Side-chain substitutions in a nanobody directed at an Hpt domain

The target is an Hpt domain-containing protein from Alphaproteobacteria.

Target sequence: MSISPRALERMKELIGGDETVLAEILQSFIDEAEPLAEAVLAAARDGRLDLLGRAAHTIKSSARDFGDAEFAELCAAIEFGSKHGALVDAMESSQLIARGCLTLKEELAAYIGRELNGETT

Starting nanobody, numbered sequentially along the chain: EVQLQESGGGLVQAGGSLRLSCAASGRTFRIRDIGWFRQAPGKEREFVAEIYWNVDRTYYADSVKGRFTISRDNAKNTVYLQMNSLKPEDTAVYYCAAELWFSDDFGYWGQGTQVTVSS

Co-folded model of the target and the binder:
């Protein structure tokens, strides 16, 4: 599971090539990633499948935008299972989503540092 | 988050024109695109037009192509729908809606503005 440079270039094109705006958009996900991962874990601990499904939906959308198709499919499956009572192990599912969300955070932070905030030479 | 407020609706005779406005506020950098939708009495809400927030990409429903023009003024955080050659069938409540990055649907909606086209 990993972000796609092609997907991030596509996002940059849709914002008119503005790397500062792209960095702000990516940073907004980075800032929300840890609270979102905690919300996913809390939803499972509290037996709140409604909240787990909503969080999985949000993370699925982010994963698709970043081009992480495998993680997006995992989120889609967990979203579906949460909504239809077909989720076998909500705690295991929440841990998978939470780890994946934090991995996306780390990859995006690295992308920003490497590709958008690039050193002036 | 993002808030949207429509304005510019009213009563107009067939063949007339109106311009709707959709003012966005809050964390507007999150907006990917703005769409206009409409709902006539007893009908399902339908897509009218859409514009990307940061680039000049627009899309129109077939029923309004050539008559309606969507545009934006990002300095004012506002999207416009210019409606020309109005017909009675254009009568509806018009809504603007925002699709944010990291979403795959329009999740933020205005309150709606009524457009009534008389014959």
């Amino acid at each position: 599971m990993s972000i796609s440079p092609r997907a991030l270039e596509r996002m940059k094109e849709l914002i008119g090539g503005d790397e500062t705006v792209l960095a702000e958009i990516l940073q907004s996900f980075i800032d929300e990633a840890e609270p979102l991962a905690e919300a996913v874990l809390a939803a499972a601990r509290d037996g709140r499948l409604d909240l787990l499904g909503r969080a999985a939906h949000t993370i699925k959308s982010s994963a698709r935008d970043f081009g992480d198709a495998e993680f997006a499919e995992l989120c889609a499956a967990i979203e579906f299972g949460s909504k239809h009572g077909a989720l076998v192990d909500a705690m295991e599912s929440s841990q998978l989503i939470a780890r994946g969300c934090l991995t996306l955070k780390e990859e995006l932070a690295a992308y920003i540092g490497r590709e958008l905030n690039g050193e002036t030479t | 988050e993002v808030q949207l407020q429509e304005s510019g609706g009213g009563l107009v005779q067939a063949g007339g024109s109106l311009r709707l406005s959709c003012a966005a506020s809050g964390r507007t950098f999150r907006i990917r695109d703005i769409g206009w939708f409409r709902q006539a009495p007893g009908k399902e809400r339908e897509f009218v037009a859409e514009i990307y927030w940061n680039v000049d990409r627009t899309y129109y429903a077939d029923s309004v192509k050539g008559r309606f023009t969507i545009s934006r003024d990002n300095a004012k955080n506002t999207v416009y729908l210019q409606m020309n050659s109005l017909k009675p069938e254009d009568t509806a409540v018009y809504y603007c809606a925002a699709e944010l990055w990291f979403s795959d649907d329009f999740g933020y909606w205005g309150q709606g503005t009524q457009v009534t086209v008389s014959s």

All structures and effects described here come from computation, not from experiment.

For the Tyr52Val variant, predicted binding to the target deteriorates. Tyr52, in the binder's CDR2, rests against target Leu14, whereas valine yields no reliable model of the complex. The shorter side chain may be unable to cover the leucine. The starting design remains the parent.

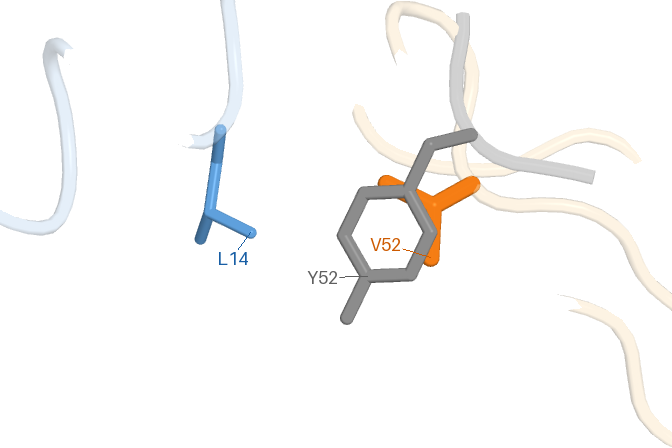
Tyr52Val beside target Leu14, with the old side chain in gray, the new one in orange and the target in blue. Each close-up shows one of several predicted models, with close polar atoms joined by dashes; the text goes by what most predictions agree on, which may be fewer bonds.

Arg30Leu and Phe102Tyr together leave predicted binding about unchanged. In CDR1, position 30 trades a salt bridge with target Glu32 for nonpolar contact with Ile25. In CDR3, Tyr102 hydrogen-bonds to target Ser28, as does binder Arg27, but gives up the ring's packing against Met11, Ile25, Asp65 and Phe66. Gains and losses may cancel, and neither substitution is kept.

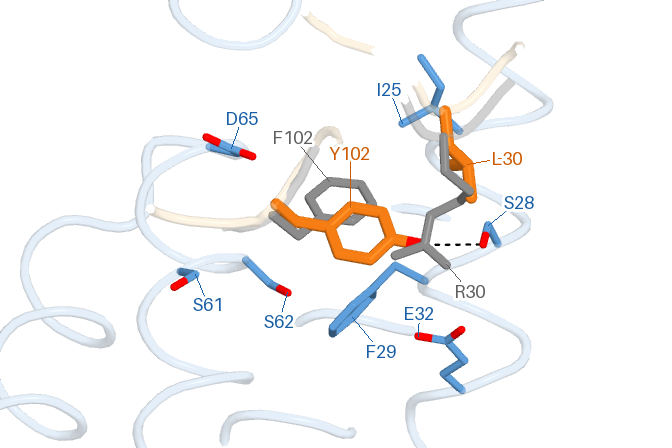
Arg30Leu and Phe102Tyr with target Ile25, Ser28, Phe29 and Glu32.

With Phe102Leu in place, the binder is predicted to outperform the parent. Leucine loses contact with target Met11 and Phe29 but still lies against Ile25, Ser62, Asp65 and Phe66, and the backbone hydrogen bond to Asp65 survives. Binder Asp104 gains a salt bridge with target Lys60. A smaller hydrophobic side chain may let the loop settle more comfortably. This variant becomes the parent.

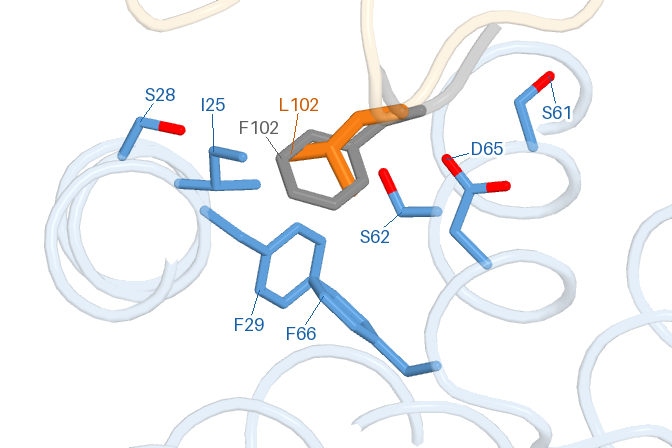
Phe102Leu among target Ile25, Phe29, Ser62, Asp65 and Phe66.

For the Ser103Arg variant, binding is expected to improve. Serine in this CDR3 position only grazes target Ser61 and Asp65, while arginine also reaches, lightly, to Glu32 and Thr58. Binder Leu102 loses its packing against Asp65, but Asp104 gains contact with target Ser61 and a salt bridge with Arg64. The benefit may come both from a positive charge near acidic residues and from a better placed neighbor. Arg103 is carried forward.

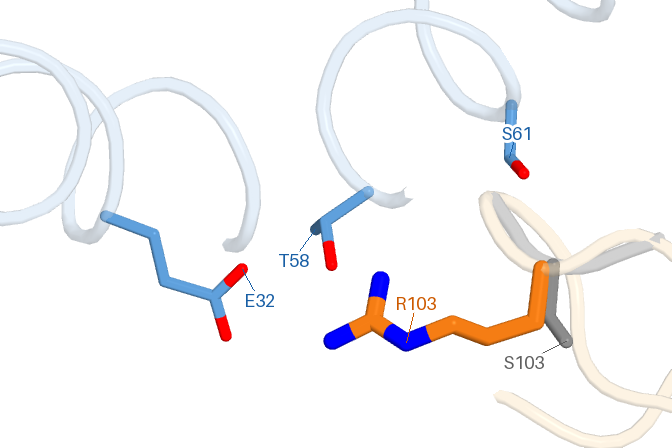
Ser103Arg near target Glu32, Thr58 and Ser61.

Arg103Lys weakens predicted binding. Lysine keeps the charge but retains only a faint contact with target Ser61, losing those with Glu32, Thr58 and Asp65. Charge alone therefore seems insufficient, and the reach and broad guanidinium group of arginine probably matter. The parent keeps Arg103.

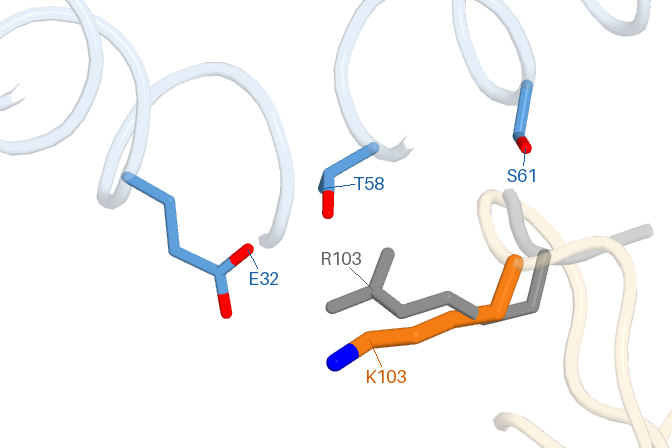
Arg103Lys near target Glu32, Thr58 and Ser61.

With Asn54Tyr in place, the binder is predicted to surpass the parent. Asn54, in CDR2, contacts target Ile15, and tyrosine extends that contact to Val21. An aromatic ring plausibly covers these aliphatic side chains better than a small polar amide. The substitution is retained.

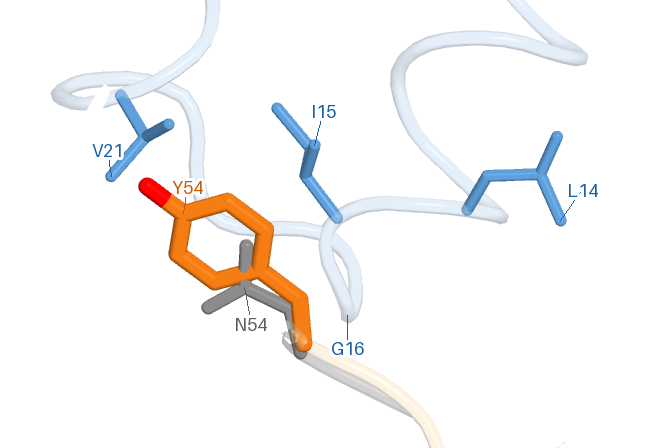
Asn54Tyr with target Leu14, Ile15 and Val21.

For the variant combining Asp33Ile and Arg57Lys, predicted binding improves. Position 33, in CDR1, has no lasting contact with the target as either residue. In CDR2, Arg57 lies against target Leu14, which lysine merely brushes. These contacts do not explain the gain, and neither substitution can be credited alone. Both pass into the new parent.

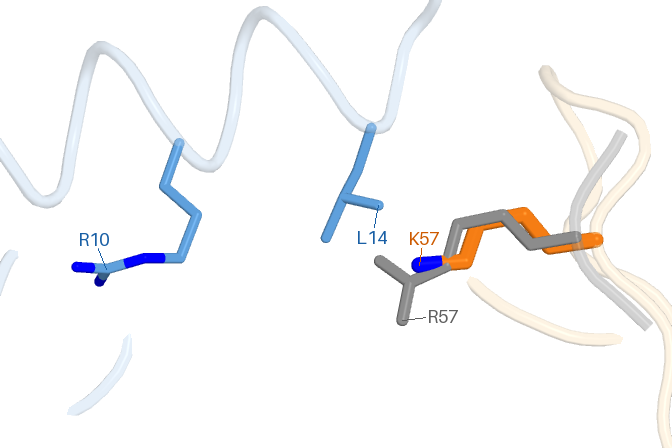
Arg57Lys near target Arg10 and Leu14.

Tyr52Phe leaves predicted binding essentially unchanged. Phenylalanine meets target Leu14 just as tyrosine does. Taken with the valine result, this suggests that the ring matters and the hydroxyl is dispensable. The parent keeps Tyr52.

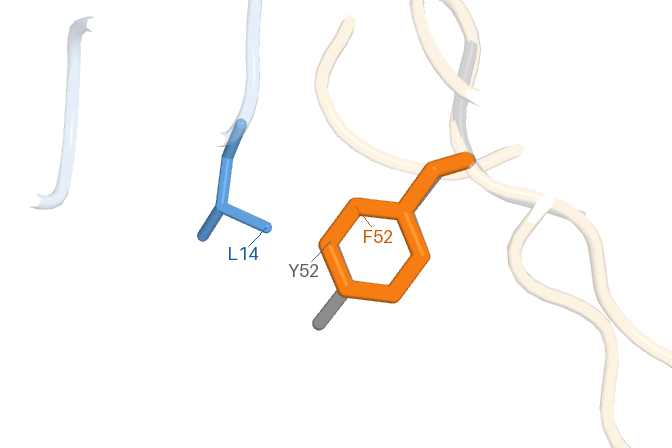
Tyr52Phe beside target Leu14.

With Arg27Lys and Leu102Ala in place, the binder is predicted to fall far below the parent. In the current parent, CDR1 residue Arg27 forms a salt bridge with target Glu32, and Leu102 contacts target Ile25, Phe29, Ser62 and Phe66. Lys27 makes no stable contact, and Ala102 keeps only Ser62 and the backbone bond to Asp65. The bridge from binder Asp104 to target Arg64 also disappears. Lost hydrophobic packing and lost charge pairing may both contribute, and the pair is discarded.

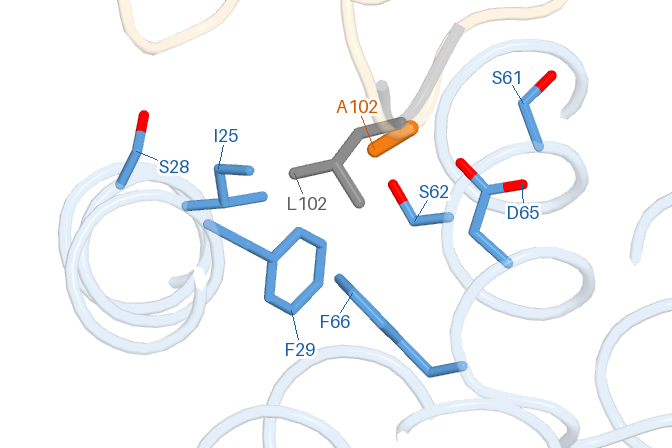
Leu102Ala among target Ile25, Phe29, Ser62 and Phe66.

For the variant with Leu102Phe and Arg103Ser, which restores both starting residues, binding is expected to deteriorate. Phenylalanine adds contact with target Met11 and Asp65. Serine, however, gives up the salt bridge with Glu32 and the packing against Thr58 that Arg103 makes in this parent, and binder Asp104 loses its packing against Ser61. The result agrees with the earlier single substitutions and suggests that touching more of the target need not mean fitting it better. The parent stands.

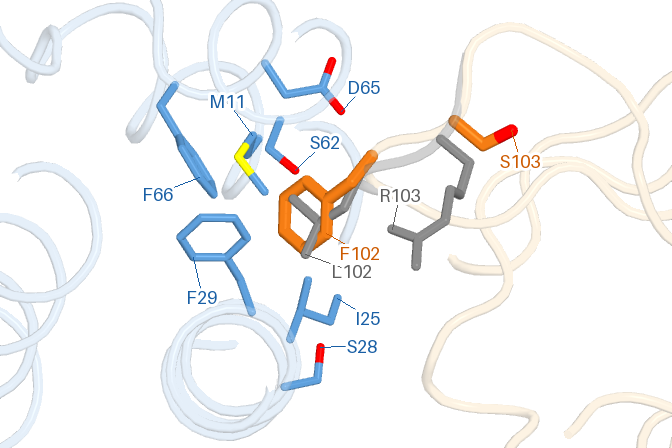
Leu102Phe and Arg103Ser with target Met11, Ile25, Phe29, Asp65 and Phe66.

Gly107Asp has no clear effect on predicted binding. Neither residue at this CDR3 position holds a contact with the target. Binder Asp105 gains a hydrogen bond to target His57, apparently to little advantage. Gly107 stays.

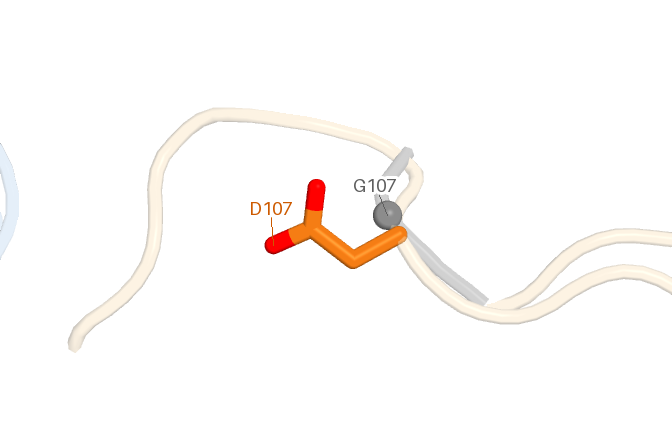
Gly107Asp, with no target residue near enough to be drawn.

With Asp105Trp in place, the binder is predicted to perform far worse than the parent. Asp105, in CDR3, only skims target His57, and tryptophan makes similarly marginal contact with His57 and Thr58. Meanwhile, in CDR1, Arg27 loses its bridge to target Glu32 and binder Phe29 loses contact with target Ile25. The bulky indole may shift the binder without finding a pocket of its own. The substitution is dropped.

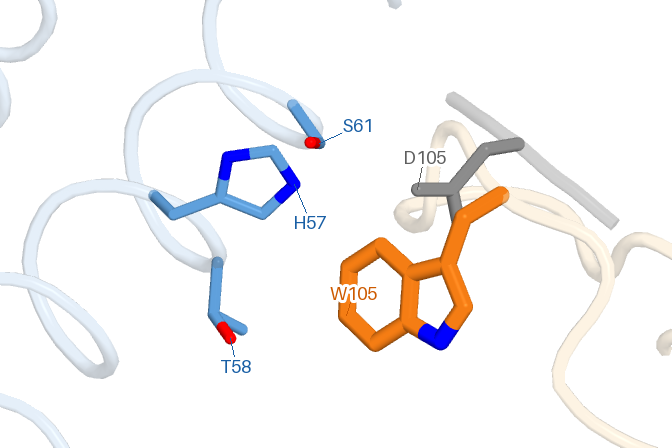
Asp105Trp near target His57, Thr58 and Ser61.

For the Leu100Arg variant, predicted binding persists about unchanged. This CDR3 position does not engage the target with either side chain. Binder Arg27 loses its bridge to Glu32, binder Phe29 parts from target Ser28, and binder Glu1 no longer sits near the like-charged Glu32. Either these changes offset one another or each matters little. Leu100 remains.

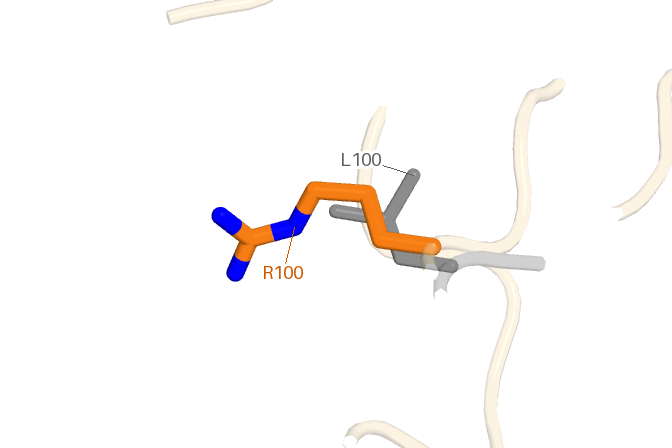
Leu100Arg, with no target residue near enough to be drawn.

Arg103Tyr is predicted to weaken binding. Tyrosine cannot form the salt bridge with target Glu32 and makes only glancing contact with Thr58, Ser61 and Asp65. Binder Phe29 also loses contact with target Ser28. Size without charge appears inadequate here, just as the charge of lysine does without arginine's shape. Arg103 is kept.

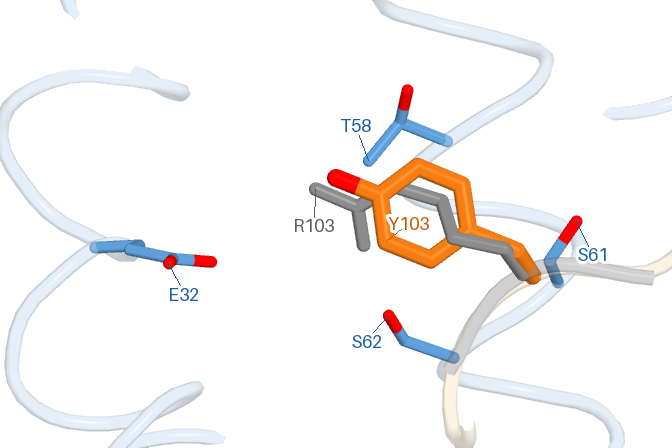
Arg103Tyr near target Glu32, Thr58, Ser61 and Ser62.

With Leu102His in place, the binder is expected to underperform the parent by a wide margin. Histidine preserves contact with target Ile25, Ser62 and Phe66 and the backbone bond to Asp65, but loses target Phe29. Binder Arg27 loses its bridge to Glu32, and Asp104 its packing against Ser61. Burying a polar imidazole among hydrophobic side chains is a likely cost. The parent is unchanged.

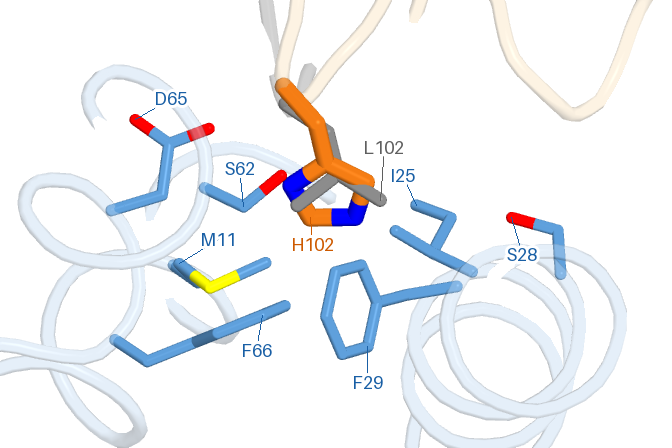
Leu102His among target Ile25, Phe29, Ser62 and Phe66.

For the Leu102Asn variant, predicted binding declines. Asparagine resembles leucine in size, yet keeps only target Ser62 and the backbone bond to Asp65, abandoning Ile25, Phe29 and Phe66. The binder's Arg27 and Phe29 also lose Glu32 and Ser28, respectively. Polarity again seems unsuited to this site, although the contacts do not explain why histidine fares worse. Leu102 is retained.

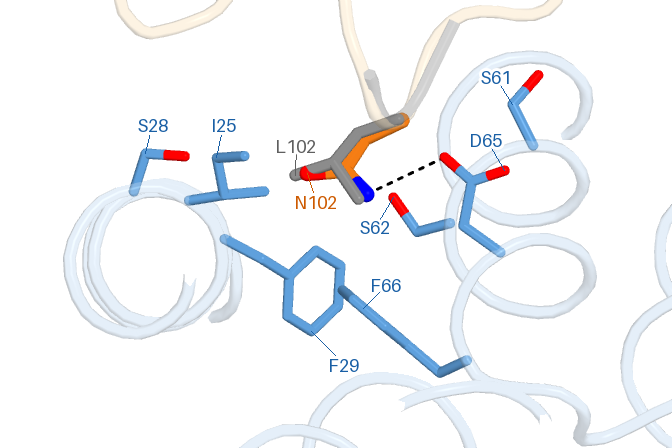
Leu102Asn among target Ile25, Phe29, Ser62 and Phe66.

The best design overall carries Asp33Ile, Asn54Tyr, Arg57Lys, Phe102Leu and Ser103Arg. It is predicted to bind far better than the starting nanobody, and its interface is modelled with confidence.

Final sequence: EVQLQESGGGLVQAGGSLRLSCAASGRTFRIRIIGWFRQAPGKEREFVAEIYWYVDKTYYADSVKGRFTISRDNAKNTVYLQMNSLKPEDTAVYYCAAELWLRDDFGYWGQGTQVTVSS

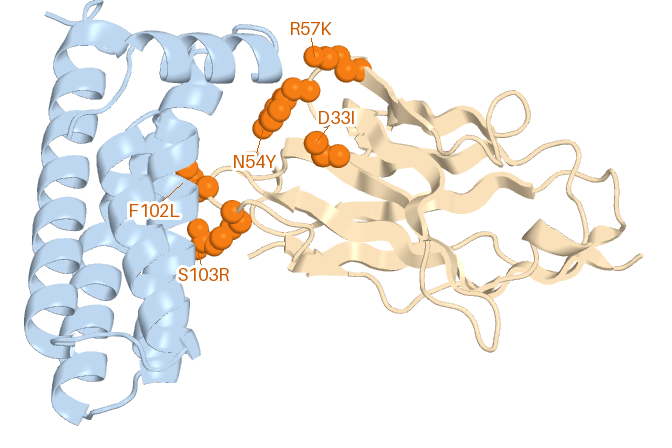
The final complex, with the target in pale blue, the binder in pale orange and the side chains that differ from the start as orange spheres.

The predictions favor a binder that covers the target's hydrophobic helical surface and pairs with the charges beside it. Leucine is the preferred residue at binder position 102, against target Ile25, Phe29 and Phe66, with its backbone bonded to Asp65. Aromatic rings suit position 52, over target Leu14, and position 54, over Ile15 and Val21. Binder Trp101 spans target Met11, Leu14, Ile15 and Ile25, while binder Phe29 and Val55 add further packing, though none of these is varied.

On the polar side, the predictions favor arginine at binder position 103, which joins Arg27 and Arg30 in pairing with target Glu32, while binder Asp104 engages target Ser61 and Arg64. They disfavor polar residues at 102, and probably very small ones, as well as valine at 52, serine, lysine or tyrosine at 103, and tryptophan at 105. The charges tried at positions 100 and 107, away from the target, bring no predicted gain.